Replacements in a minibinder against a Shouchella glutaredoxin domain

The target, from a glutaredoxin domain-containing protein of Shouchella: MSIDVFTKYGCPPCKLLKMWLNKNGIAYNEKPLEIEKNMNEFIERKGSGYPLIVIKEADEEKVFLGNTPKLKKYLREKYTSK

The starting design, a 63-residue minibinder: DSKKFKRKIFKIFKRIIRRTAKEEGESEEFAEALIRILREELPKMYNLSSMINFFNQVISVLL

Backbone model:
């Protein structure tokens, strides 16, 4: 299972999400849109905003847009639920 | 005035963040980092609904 987080400079929801992921010990790959490779992937995925979160598990891929309760609920169920 | 109102709202949000961080066992440094983000972003908003929505995003980091 891998977590990619597409971010942009000056993005408060991106910063808040990273703080939450770090607090909960959830490993992720940050993909700053300022790097051309990441921007190209973001466009290919038809990204419409940031943060964009791509979660890959086995043969499945799940995409979330934004720092949302739905994303956090999903991740808690996968990573931080007791 | 509008500026005084925003300062009152910010004081309330700060108090809640500090209390919630303490209740959740987070460090004072972590709480102050969240407060700094709130301080930087809240002035950019011009209705209470937007301020509350952003505050909920901030507080949810602690929960």
């Amino acid at each position: 299972m891998s977590i990619d987080v597409f971010t942009k400079y000056g993005c408060p929801p991106c910063k808040l999400l990273k703080m939450w992921l770090n607090k909960n010990g959830i490993a992720y790959n940050e993909k700053p849109l300022e790097i051309e490779k990441n921007m190209n992937e973001f466009i290919e995925r038809k990204g419409s905003g940031y943060p964009l979160i791509v979660i890959k598990e086995a043969d499945e891929e799940k995409v979330f847009l934004g720092n949302t309760p739905k994303l956090k609920k999903y991740l808690r169920e996968k990573y931080t639920s007791k | 005035d509008s500026k005084k109102f925003k300062r009152k709202i910010f004081k309330i949000f700060k108090r809640i963040i500090r209390r919630t961080a303490k209740e959740e066992g987070e460090s004072e440094e972590f709480a102050e980092a969240l407060i700094r983000i709130l301080r930087e972003e809240l002035p950019k908003m011009y209705n209470l609904s937007s301020m509350i929505n952003f505050f909920n995003q901030v507080i949810s980091v602690l929960l």

The site was mostly helical. The binder's second and third helices met the target's Pro12, Leu16, Met19 and Trp20, a nonpolar group accompanied by positively charged Lys15, Lys23, Lys72 and Arg76. All structures and binding effects described here were computed rather than measured.

The starting design served as the current lead when the first variant put tyrosine in place of Val58, a third-helix residue resting against target Leu16. Predicted affinity fell sharply. No reliable binding arrangement emerged, perhaps because the ring could not fit where the small valine had sat.

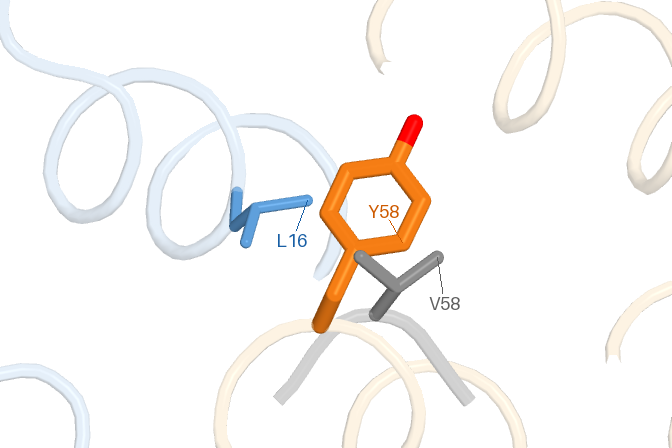
Tyrosine in place of Val58 near target Leu16, with the old side chain gray, the new one orange and target residues blue. In every panel, a dashed line is a polar contact in that particular model; the text follows the consensus of the predictions, so the two can differ.

The second variant combined tyrosine in place of Val58 with isoleucine in place of Val61, which touched target Leu16, Met19 and Trp20 from the same helix. The calculation strongly disfavored the pair. Placement was again uncertain, and since tyrosine alone had done as much, little could be learned about isoleucine.

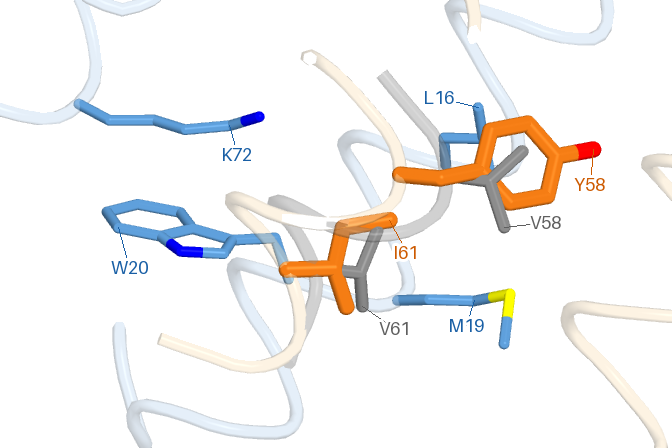
Isoleucine in place of Val61 and tyrosine in place of Val58, with target Leu16, Met19, Trp20 and Lys72.

In the second helix, valine was tried in place of Leu34, which lay against target Met19. This variant was predicted to bind more weakly. The shorter side chain hardly reached Met19, and binder Val61 lost that contact too. Binder Ile37 picked it up, and the backbone of binder Val61 and Leu62 hydrogen-bonded to target Lys23, but these gains apparently could not replace leucine's reach.

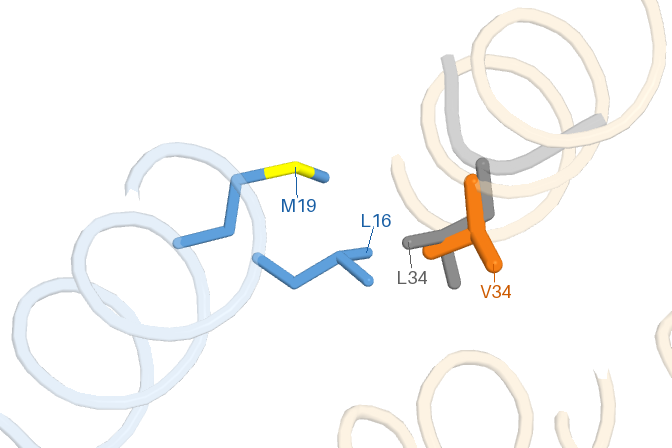
Valine in place of Leu34, with target Leu16 and Met19.

Next came glutamine in place of Phe30 and serine in place of Phe54. The former ring, in the second helix, covered target Met19 and Lys23; the latter, in the third, covered target Pro12 and Leu16. The pair was expected to hurt badly. No dependable complex was modelled, plausibly because too much nonpolar surface had gone, though the two effects could not be separated.

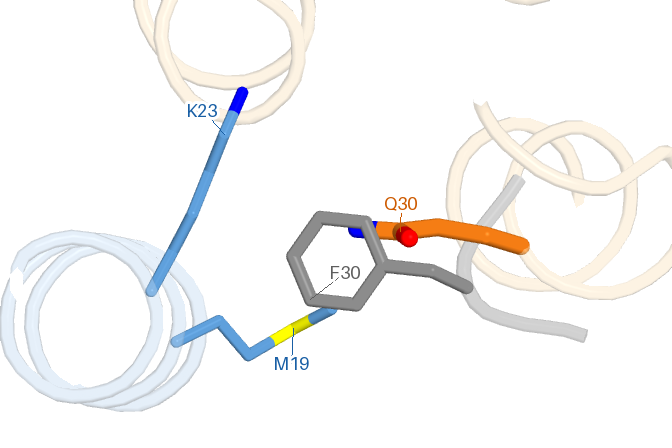
Glutamine in place of Phe30, with target Met19 and Lys23.

Another variant had arginine in place of Lys11, a first-helix residue without lasting target contact, and aspartate in place of Glu26, a loop residue salt-bridged to target Lys23. Predicted affinity rose, and this became the current lead. Arg11 made no consistent contact either, while Asp26 kept the bridge and the backbone of binder Val61 and Leu62 hydrogen-bonded to Lys23. The shorter acid may have positioned that lysine better, but neither replacement was tested alone.

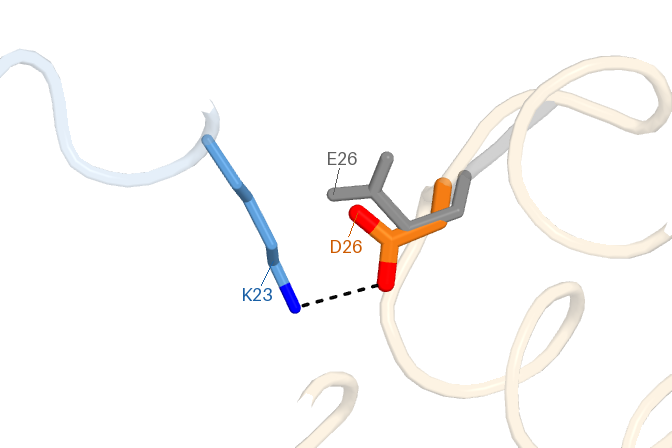
Aspartate in place of Glu26, with target Lys23.

Methionine was then put in place of Leu63, the binder's terminal residue, whose backbone hydrogen-bonded to target Arg76. Predicted affinity was essentially unchanged, and the current lead stood. The bond persisted, as one made by the backbone often can when the side chain changes.

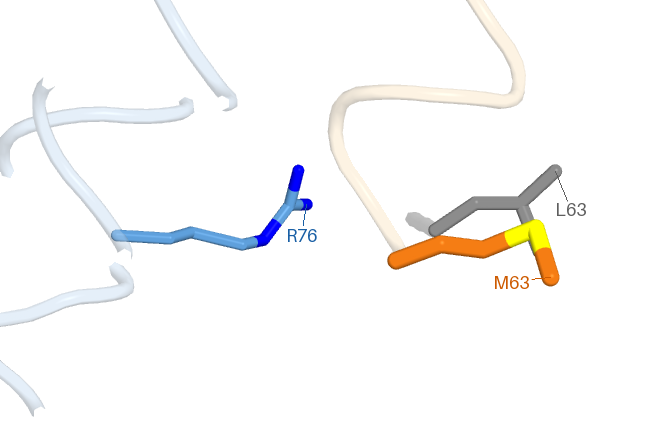
Methionine in place of Leu63, with target Arg76.

Lysine in place of Glu41, which touched target Pro12 from the second helix, was paired with leucine in place of Val58, beside target Leu16. The variant was heavily disfavored by the calculation. Its position on the target was unresolved. Added positive charge near target Lys15, crowding at binder position 58, or both could have been responsible.

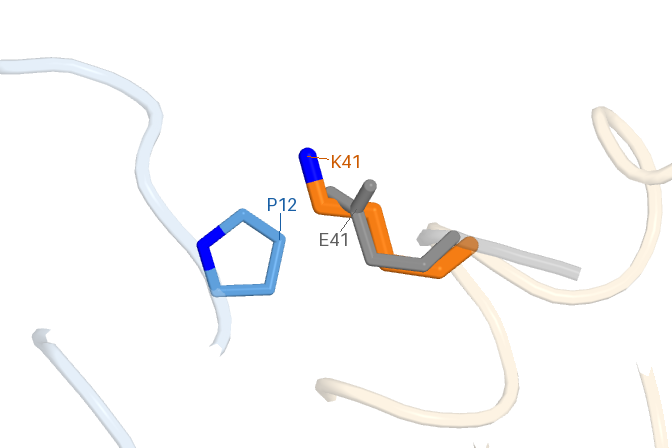
Lysine in place of Glu41, with target Pro12.

Glycine in place of Phe30 came with phenylalanine in place of Val61; both old residues touched target Met19, among their other contacts. Much weaker binding was predicted. The model found no trustworthy fit. Glycine removes a side chain and tends to destabilize helices, while the new ring may have crowded target Leu16 and Trp20.

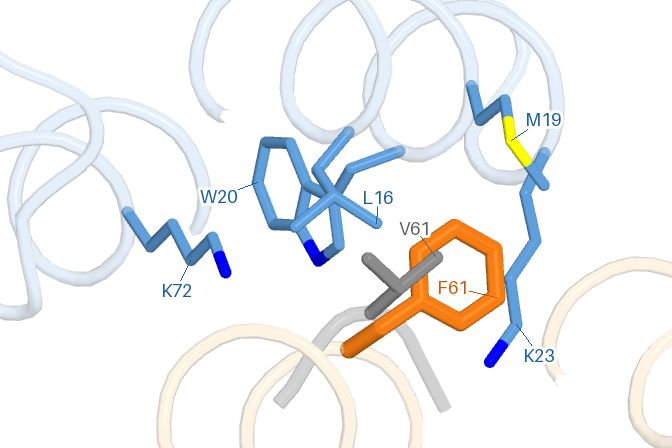
Phenylalanine in place of Val61, with target Leu16, Met19, Trp20, Lys23 and Lys72.

The following variant carried lysine in place of Ile37, which lay against target Lys15 and Leu16 from the second helix, and aspartate in place of Glu41, beside target Pro12. Predicted affinity dropped steeply. With no settled arrangement to inspect, one could only suspect that a positive charge suited neither Lys15 nor Leu16; the shortened acid might also have contributed.

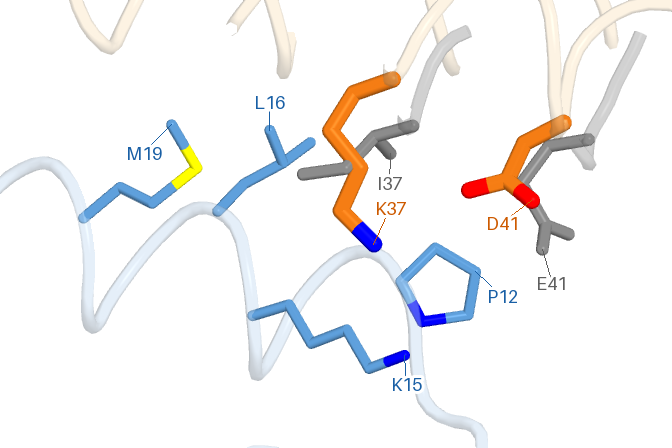
Lysine in place of Ile37 and aspartate in place of Glu41, with target Pro12, Lys15, Leu16 and Met19.

Leucine in place of Phe30, over target Met19 and Lys23, was combined with glutamine in place of Leu63, by target Arg76. The calculation favored this variant, making it the current lead. Both new residues only grazed the target. Binder Ile37 now reached Met19 and binder Gln57 hydrogen-bonded to target Asn67, while Asp26 stopped lying against Lys23 and Val61 against Leu16. The binder may have settled differently, though which replacement mattered was unclear.

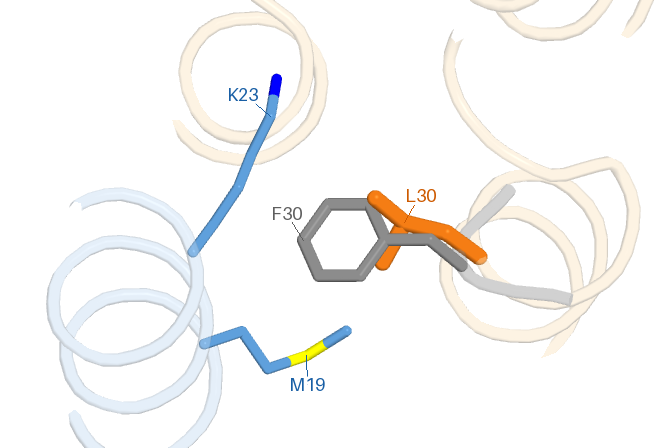
Leucine in place of Phe30, with target Met19 and Lys23.

Methionine in place of Glu41 and leucine in place of Phe54 altered two residues touching target Pro12, the latter also touching Leu16. This variant was predicted to bind far more weakly. Met41 still met Pro12, but Leu54 lost it and only brushed Leu16. The missing ring seemed the likelier cause, although losing the acid could also have mattered.

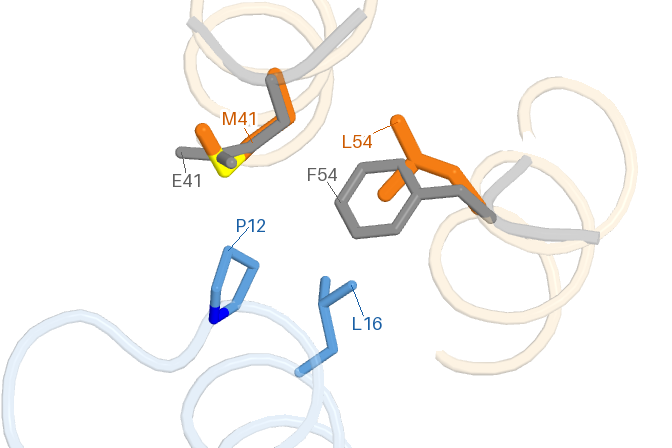
Leucine in place of Phe54 and methionine in place of Glu41, with target Pro12 and Leu16.

Arginine in place of Asp26 reversed the charge of the loop residue salt-bridged to target Lys23. The replacement was expected to hurt. Two positive groups now sat close together, and binder Leu62 lost its backbone bond to Lys23, suggesting that repulsion had replaced a useful attraction.

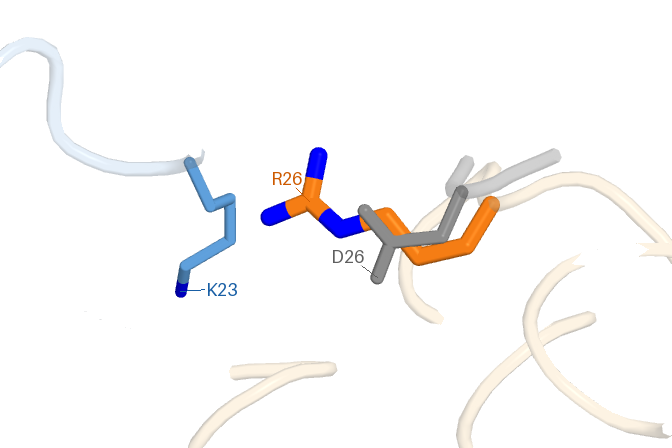
Arginine in place of Asp26, with target Lys23.

In the third helix, methionine went in place of Ser60, which hydrogen-bonded to target Lys72, and tryptophan in place of Val61, which met target Met19, Trp20 and Lys23. Predicted affinity fell a long way. The binder could not be placed with any certainty. Loss of the serine hydroxyl and the bulk of tryptophan were both plausible causes.

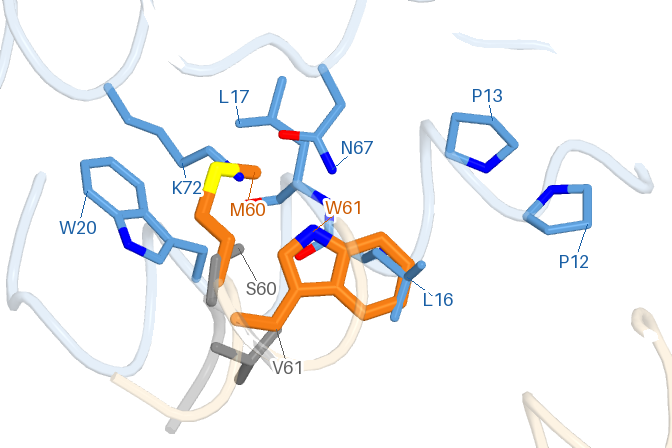
Tryptophan in place of Val61 and methionine in place of Ser60, laid onto the earlier design's pose, with target Pro12, Pro13, Leu16, Leu17, Trp20, Asn67 and Lys72.

Tyrosine in place of Phe54 added a hydroxyl to the ring lying on target Pro12 and Leu16. The calculation disfavored it strongly. The ring kept both contacts, and binder Asp26 and Val61 regained their earlier packing, but binder Gln57 lost its hydrogen bond to target Asn67. The contacts hardly explained so large a fall; the hydroxyl may have been poorly accommodated in nonpolar surroundings.

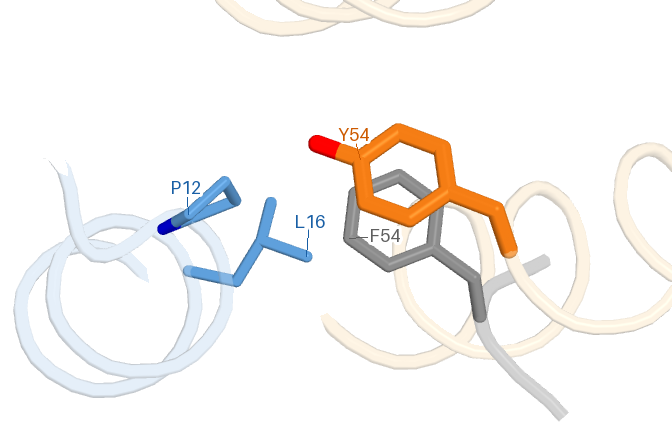
Tyrosine in place of Phe54, with target Pro12 and Leu16.

Glutamate was tried in place of Ala33, a second-helix residue that only just reached target Met19. Tighter binding was predicted, and the variant became the current lead. Glu33 formed a salt bridge with target Lys15. As this was the only replacement, the new charge pair was the likely reason.

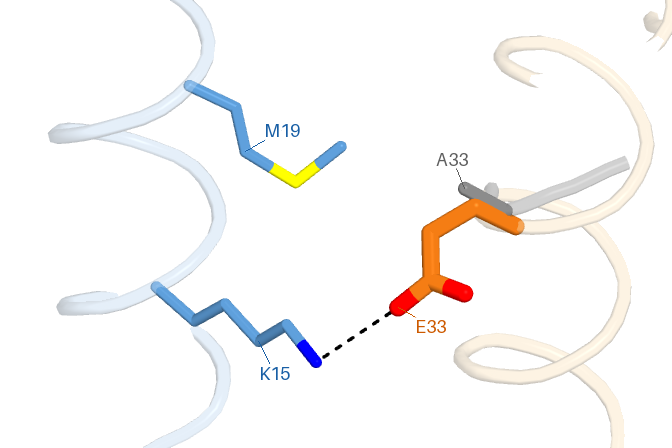
Glutamate in place of Ala33, with target Lys15 and Met19.

Tyrosine in place of Glu41, beside target Pro12, was joined by phenylalanine in place of Leu62, whose third-helix backbone bonded to target Lys23. Predicted affinity fell. Both contacts survived and a few others appeared, including a backbone bond from binder Ser60 to target Lys72. However, binder Phe54 lost target Leu16 and binder Gln57 lost target Asn67, so one or both rings may have shifted the binder unfavorably.

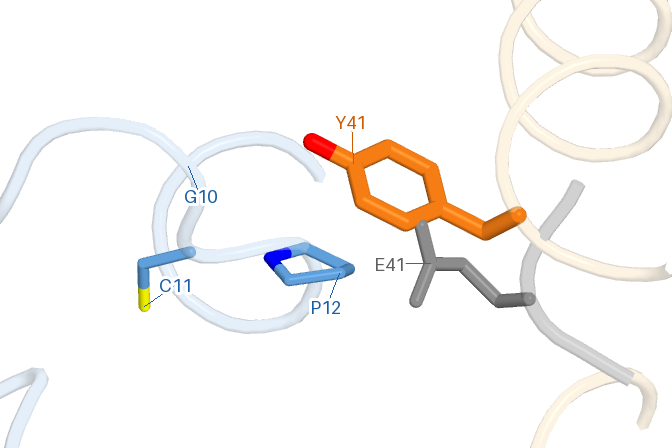
Tyrosine in place of Glu41, with target Gly10, Cys11 and Pro12.

The best design therefore carried Arg11, Asp26, Leu30, Glu33 and Gln63. It was predicted to bind far more tightly than the starting design, with a confidently modelled interface.

Its sequence: DSKKFKRKIFRIFKRIIRRTAKEEGDSEELAEELIRILREELPKMYNLSSMINFFNQVISVLQ

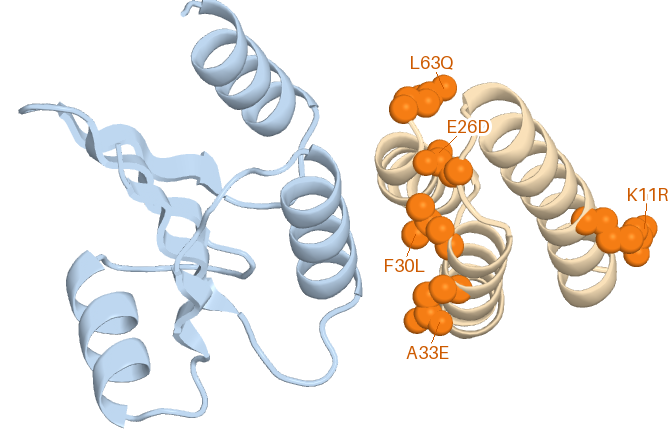
The final complex, with the target pale blue, the binder pale orange and side chains that differ from the start as orange spheres.

For this target, the predictions favored a closely fitted nonpolar center: binder Leu34 on target Met19, Ile37 across Lys15, Leu16 and Met19, Phe54 on Pro12 and Leu16, Val58 on Leu16, and Val61 on Met19 and Trp20. Around it, they favored acids at binder positions 26 and 33, facing target Lys23 and Lys15. Binder Gln57 and Ser60 supplied hydrogen bonds to target Asn67 and Lys72, and the backbone of Val61 and Leu62 bonded to Lys23. Binder position 30 did not require a ring, and position 63 tolerated varied side chains.

The clearest things the predictions disfavored in the binder were valine at 34, tyrosine at 54 or 58, and positive charge at 26. They also argued for keeping Ile37, Glu41, Ser60 and a small side chain at 61, though less firmly, because those positions were only changed alongside others.